User: How can a nanobody grip a mostly helical surface where greasy side chains lie right beside charged ones? The target is an anti-sigma factor antagonist from Rhodospirillales.

Target sequence: MDFKTTNTGDATEVGMTGRLEFTDHDRLRDIVELLETPGMRRFIIEMSGLEFIDSAGLGMLLILQEEAETRNIKMIVRCPPGDVRRSIDLARLGEILTLEA

Starting nanobody: QVQLVESGGGLVQAGGSLRLSCAVSGRTFGLLSVGWFRQAPGKEREFVAGITWDGSSTYVADSAKGRFTISRDNAKNSVYLQMDSLKPEDTALYYCAAAYLLPLSLISIEEGYPYWGQGTQVTVSS

Reply: It has to cover nonpolar patches while leaving nearby charges with partners or water. None of these binders has been made or tested, so all structures and binding effects are predictions. Numbering runs sequentially along each chain, without an antibody scheme.

The binder's CDR3 loop lies against target Phe22 and the helix running from Ser55 through Glu66, while CDR1 reaches target Glu69. Each mutant is built on the running best and compared with it.

User: What does V34M do, in CDR1?

Reply: Binder Val34 has no steady contact with the target. Computed binding is essentially unchanged, and methionine makes no steady contact either, so the starting design stays.

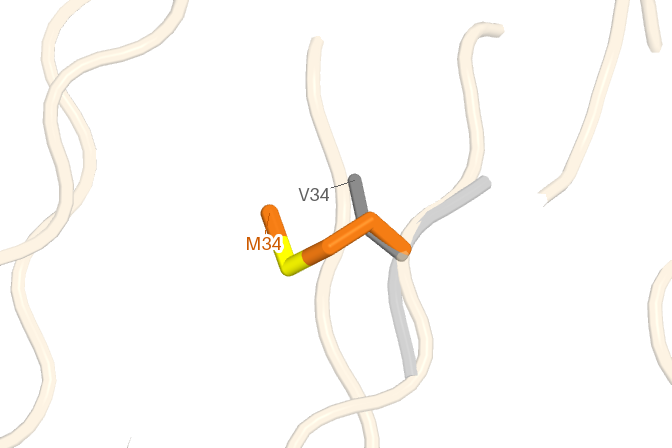
V34M, with no target residue near enough to draw; close-ups show the old side chain in gray, the new in orange and target residues in blue. Here and below, any dashes link polar atoms that lie close in one sampled model; only those that persist from model to model count as bonds in the text.

User: What about R27K?

Reply: Arg27, in CDR1, forms a salt bridge with target Glu69. The calculation has no real preference, so arginine stays. Lysine keeps the charge but loses the bridge, suggesting that this pairing contributes little.

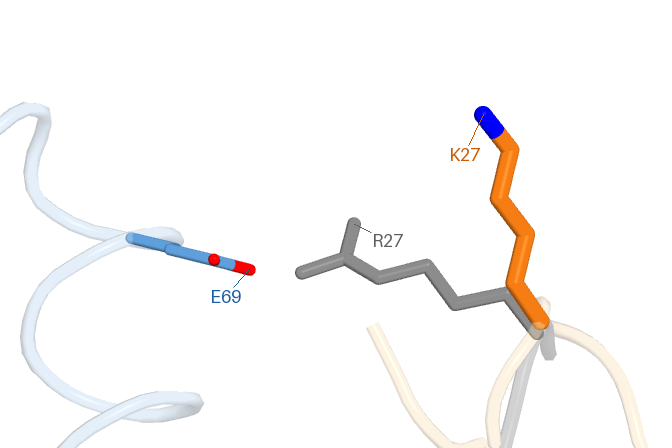
R27K beside target Glu69.

User: And Y100M with L102I, both in CDR3?

Reply: Tyr100 rests on target Gly59 and Leu62 and hydrogen-bonds to Glu66, while Leu102 lies against target Phe22. The pair is strongly disfavored by the calculation. No reliable binding arrangement emerges, and the blame cannot be divided between the replacements.

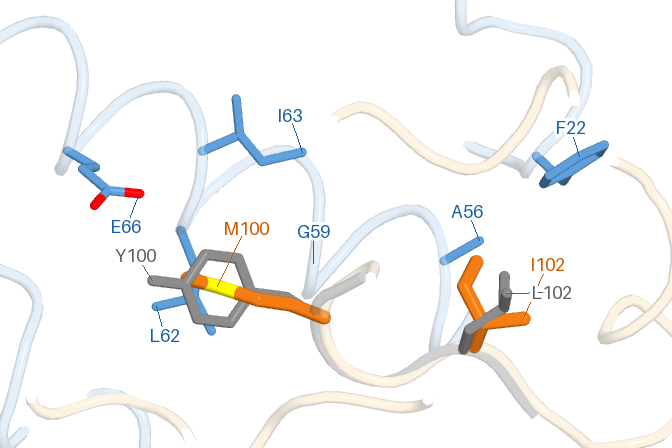
Y100M and L102I with target Phe22, Gly59, Leu62 and Glu66.

User: How does L106Y fare?

Reply: Leu106, in CDR3, also touches target Phe22. Computed binding goes up, making this the running best. Tyrosine keeps the same partner, and its broad ring may fit the phenylalanine better than leucine does.

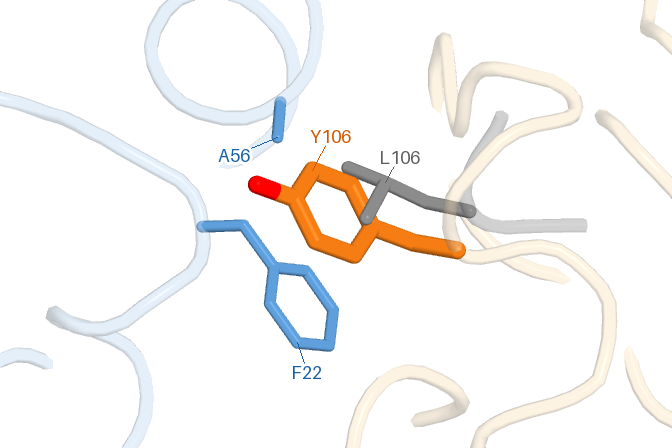
L106Y with target Phe22 and Ala56.

User: What happens with Y100I?

Reply: In the running best, Tyr100 covers target Gly59, Leu62 and Ile63 and hydrogen-bonds to Glu66. This mutant is expected to be a much weaker binder, and the model cannot place it confidently. Isoleucine cannot supply that hydrogen bond, and its branched shape may fit poorly.

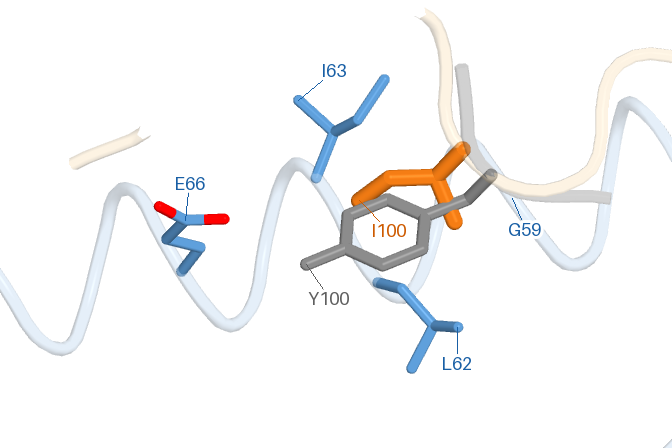
Y100I with target Gly59, Leu62, Ile63 and Glu66.

User: What about its neighbor, with L101T?

Reply: Leu101 nestles against target Ser55, Leu58 and Gly59, and its backbone hydrogen-bonds to Ser55. Computed binding drops sharply. Threonine keeps that bond and adds others to the backbone of Ser55 and Gly59, but loses the packing. Polar bonds apparently cannot make up for leucine's nonpolar fit.

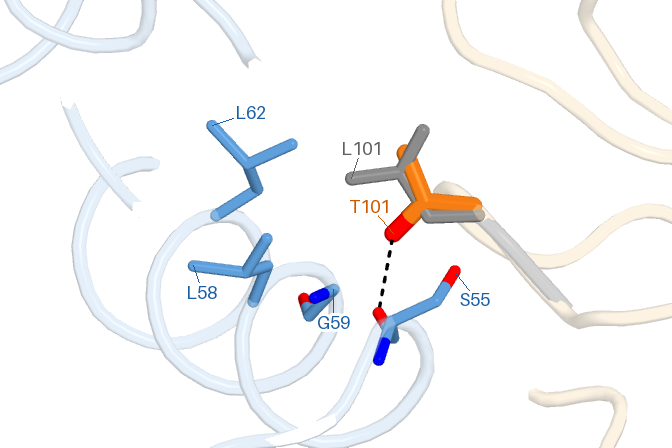
L101T with target Ser55, Leu58 and Gly59.

User: And L101W together with E111Y?

Reply: Leu101 sits on target Ser55, Leu58 and Gly59, while Glu111, also in CDR3, only grazes target His25. The calculation strongly disfavors the combination. Yet tryptophan keeps leucine's contacts and adds target Leu62, Ala91 and Leu93, and tyrosine settles on Phe22 and His25. These added contacts do not explain the loss, and either replacement could be responsible.

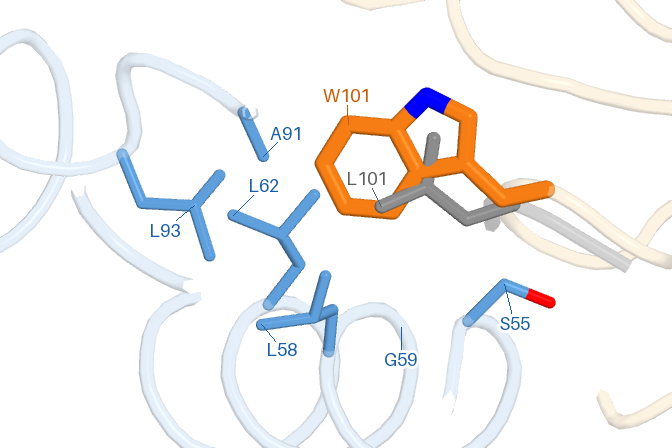
L101W with target Ser55, Leu58, Gly59, Leu62, Ala91 and Leu93.

User: What does T28I do?

Reply: Thr28, in CDR1, just brushes target Ile96. Computed binding holds about level, so the running best stands. Isoleucine does pack against Ile96, but that contact brings no evident benefit.

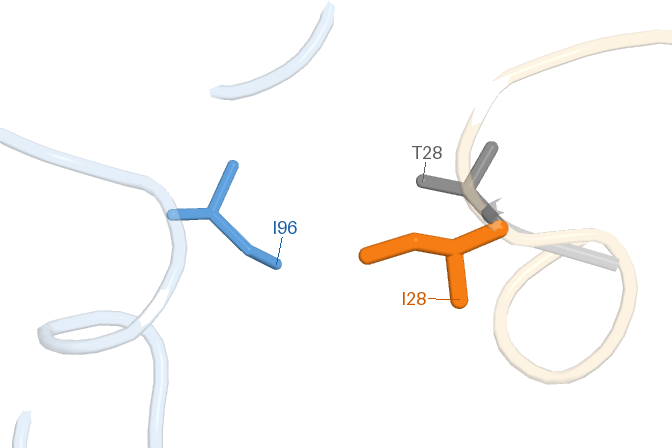
T28I beside target Ile96.

User: And T28S?

Reply: This trims the same threonine at the edge of target Ile96. The mutant is expected to bind about as well, and threonine stays. Serine also skims Ile96, while binder Leu101 picks up target Leu62. Position 28 seems tolerant.

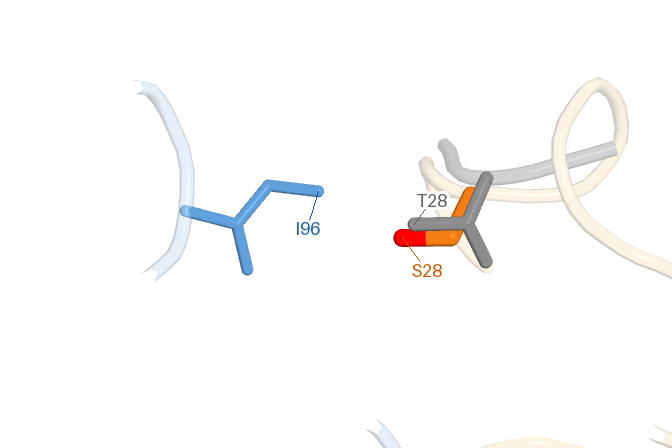
T28S beside target Ile96.

User: How about G112Y?

Reply: Gly112, in CDR3, makes only glancing contact with target Phe22. Computed binding falls steeply. Tyrosine reaches Phe22, but binder Leu102 and Ile109 lose their hold on it, and Leu101 loses target Gly59. The ring probably crowds a loop that was already well seated.

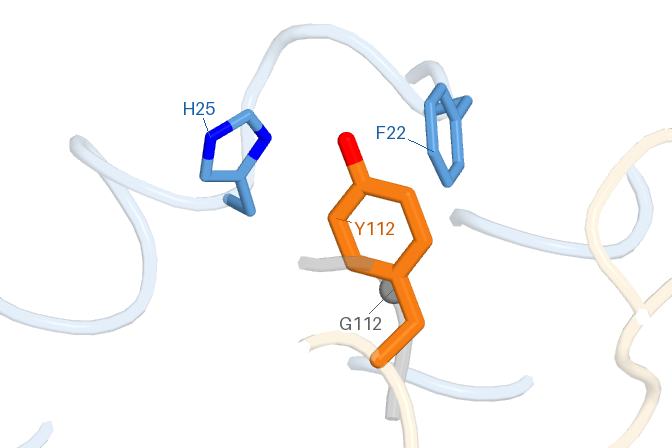
G112Y with target Phe22 and His25.

User: What comes of Y100S?

Reply: Serine replaces the ring that spans target Gly59, Leu62 and Ile63 and bonds to Glu66. It is heavily disfavored by the calculation. Serine still touches Gly59 and Leu62, but the Ile63 contact and Glu66 bond disappear. Binder Leu101 gains target Leu62 and binder Pro103 gains target Ala56, apparently too little to compensate.

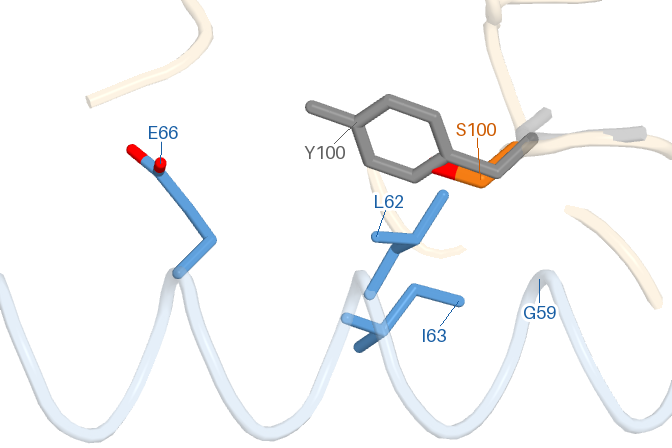
Y100S with target Gly59, Leu62, Ile63 and Glu66.

User: And Y100E?

Reply: The same tyrosine gives up its place on the target helix and its bond to Glu66. A far weaker binder is expected, with no dependable bound structure. A negative charge would plausibly be uncomfortable between nonpolar residues and the target's own glutamate.

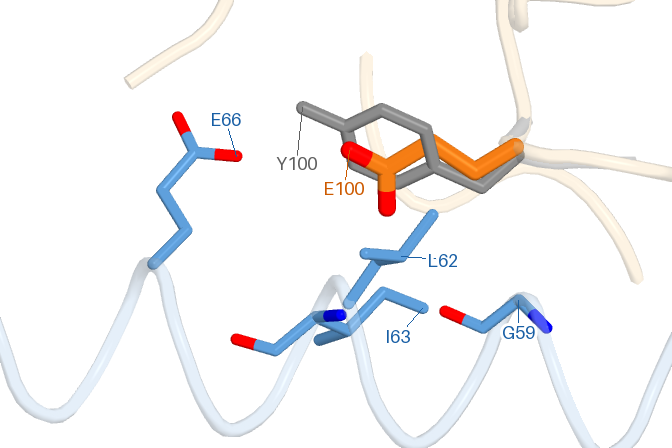
Y100E laid onto the earlier design's pose, with target Gly59, Leu62, Ile63 and Glu66.

User: What about L31E?

Reply: Leu31, in CDR1, lightly touches target Leu62 and Ile96. Computed binding goes down, even though glutamate packs against both and binder Leu101 gains Leu62. Charge is a likely cause, since Ile96 adjoins the target's acidic Glu95.

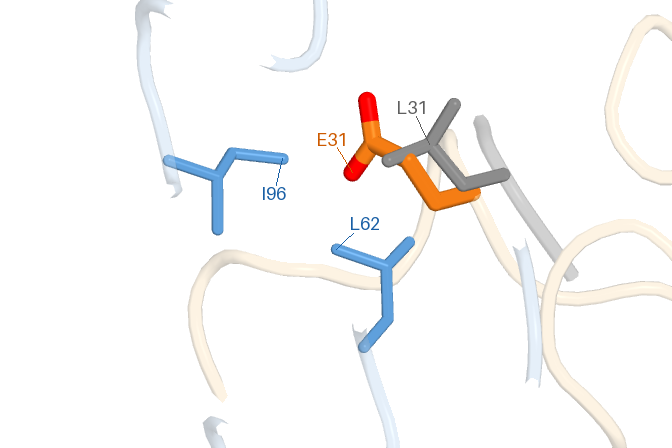
L31E with target Leu62 and Ile96.

User: How does L101G do?

Reply: It removes the side chain lying on target Ser55, Leu58 and Gly59. The calculation disfavors it by a wide margin and finds no convincing placement. Glycine could still offer the backbone bond to Ser55, so the missing packing, or added flexibility, probably matters.

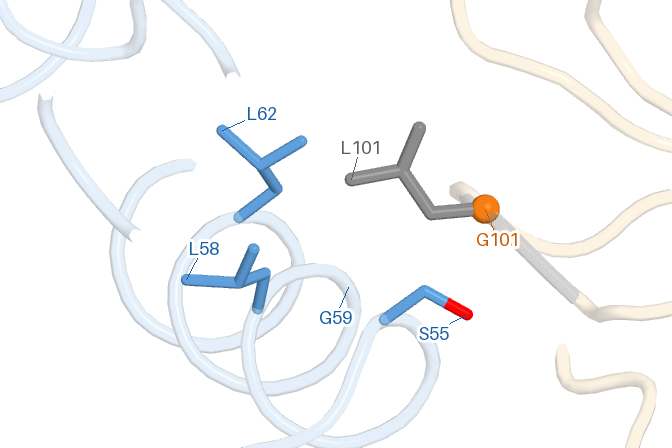
L101G laid onto the earlier design's pose, with target Ser55, Leu58, Gly59 and Leu62.

User: And T28I together with Y100G?

Reply: Thr28 brushes target Ile96, while Tyr100 covers target Gly59, Leu62 and Ile63 and bonds to Glu66. The pair is favored by the calculation and becomes the running best. Ile28 now rests on Glu66, and Gly100 only skims the helix. Binder Leu101 gains target Leu62, and binder Tyr115 gains packing on Ile63 and a hydrogen bond to Glu67.

Tyrosine is therefore dispensable in this setting. Glycine may let the loop resettle in a way the other replacements at 100 do not, with Ile28 taking up contact with Glu66. T28I alone was neutral and Y100G has no single mutant, so the gain belongs to the pair.

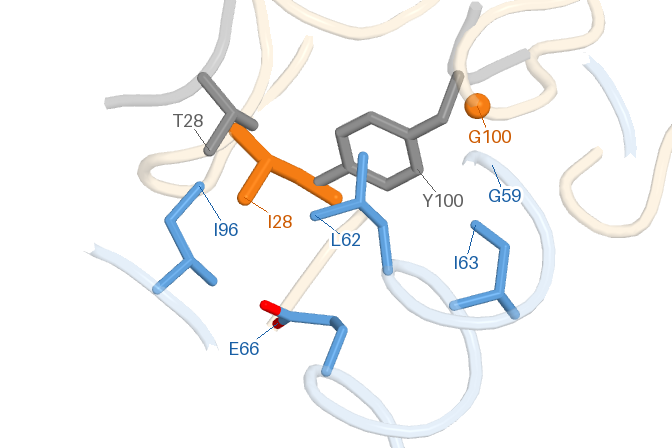
T28I and Y100G with target Gly59, Leu62, Ile63, Glu66 and Ile96.

User: What does L101Q do?

Reply: Leu101 now packs against target Leu58, Gly59 and Leu62, with its backbone bonded to Ser55. Computed binding goes far down. Glutamine retains only the backbone bond. Its polar amide seems ill suited to this greasy patch, much like threonine's hydroxyl.

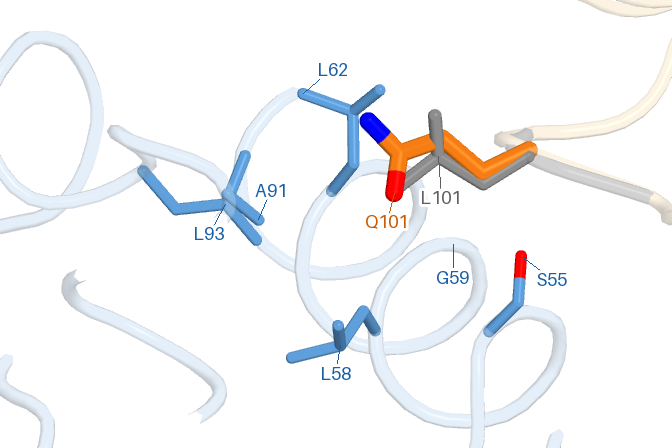
L101Q with target Ser55, Leu58, Gly59 and Leu62.

User: And L31R?

Reply: Leu31 now leans on target Leu62. This mutant is expected to be a stronger binder and becomes the running best. Arginine packs on target Leu62 and Ile96, hydrogen-bonds to the backbone of Ala91 and Arg92, and forms a salt bridge with Glu95. Its long stem likely serves the nonpolar surface while its positive tip finds polar partners beyond, which also fits glutamate's poorer showing here.

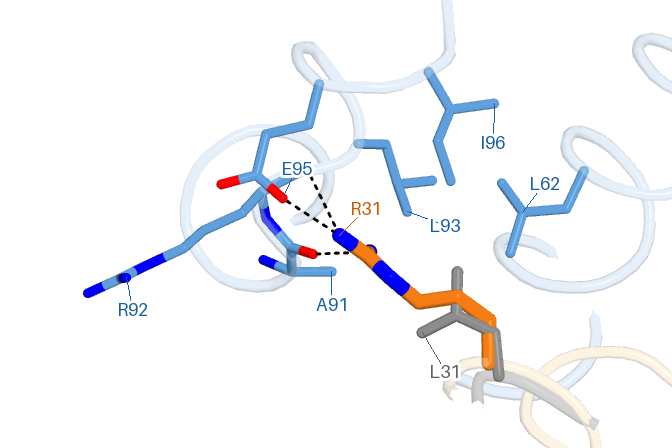
L31R with target Leu62, Ala91, Arg92, Glu95 and Ile96.

User: Which design is best overall?

Reply: The one carrying T28I, L31R, Y100G and L106Y. It is expected to be a much stronger binder than the start, and its interface is modelled with confidence.

Final sequence: QVQLVESGGGLVQAGGSLRLSCAVSGRIFGRLSVGWFRQAPGKEREFVAGITWDGSSTYVADSAKGRFTISRDNAKNSVYLQMDSLKPEDTALYYCAAAGLLPLSYISIEEGYPYWGQGTQVTVSS

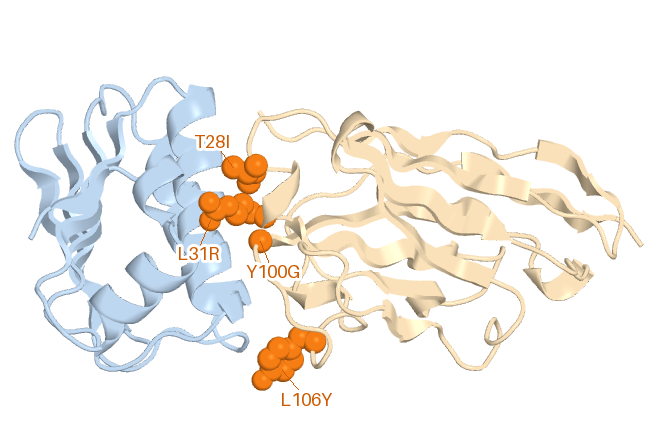
The whole final complex, with the target pale blue, the binder pale orange and side chains that differ from the start as orange spheres.

User: So what does this target want from a binder?

Reply: The predictions favor nonpolar cover in two places. Binder position 101 suits leucine, packed on target Leu58, Gly59 and Leu62 with a backbone bond to Ser55. Target Phe22 is best served by Leu102, Ile109 and an aromatic Tyr106, with a small Gly112 apparently leaving them room.

Around that core, the predictions favor a long, positive side chain at 31 reaching target Glu95, and glycine at 100 paired with isoleucine at 28. Binder Pro114 and Tyr115 cover target Ile63, with Tyr115 also bonding to Glu67. Positions 27 and 34 tolerate the conservative replacements tried.

They disfavor polar residues or glycine at 101, a bulky ring at 112, an acid at 31, and isoleucine, serine or glutamate at 100. Extra contacts alone are a poor guide, since several mutants gain them while computed binding goes down.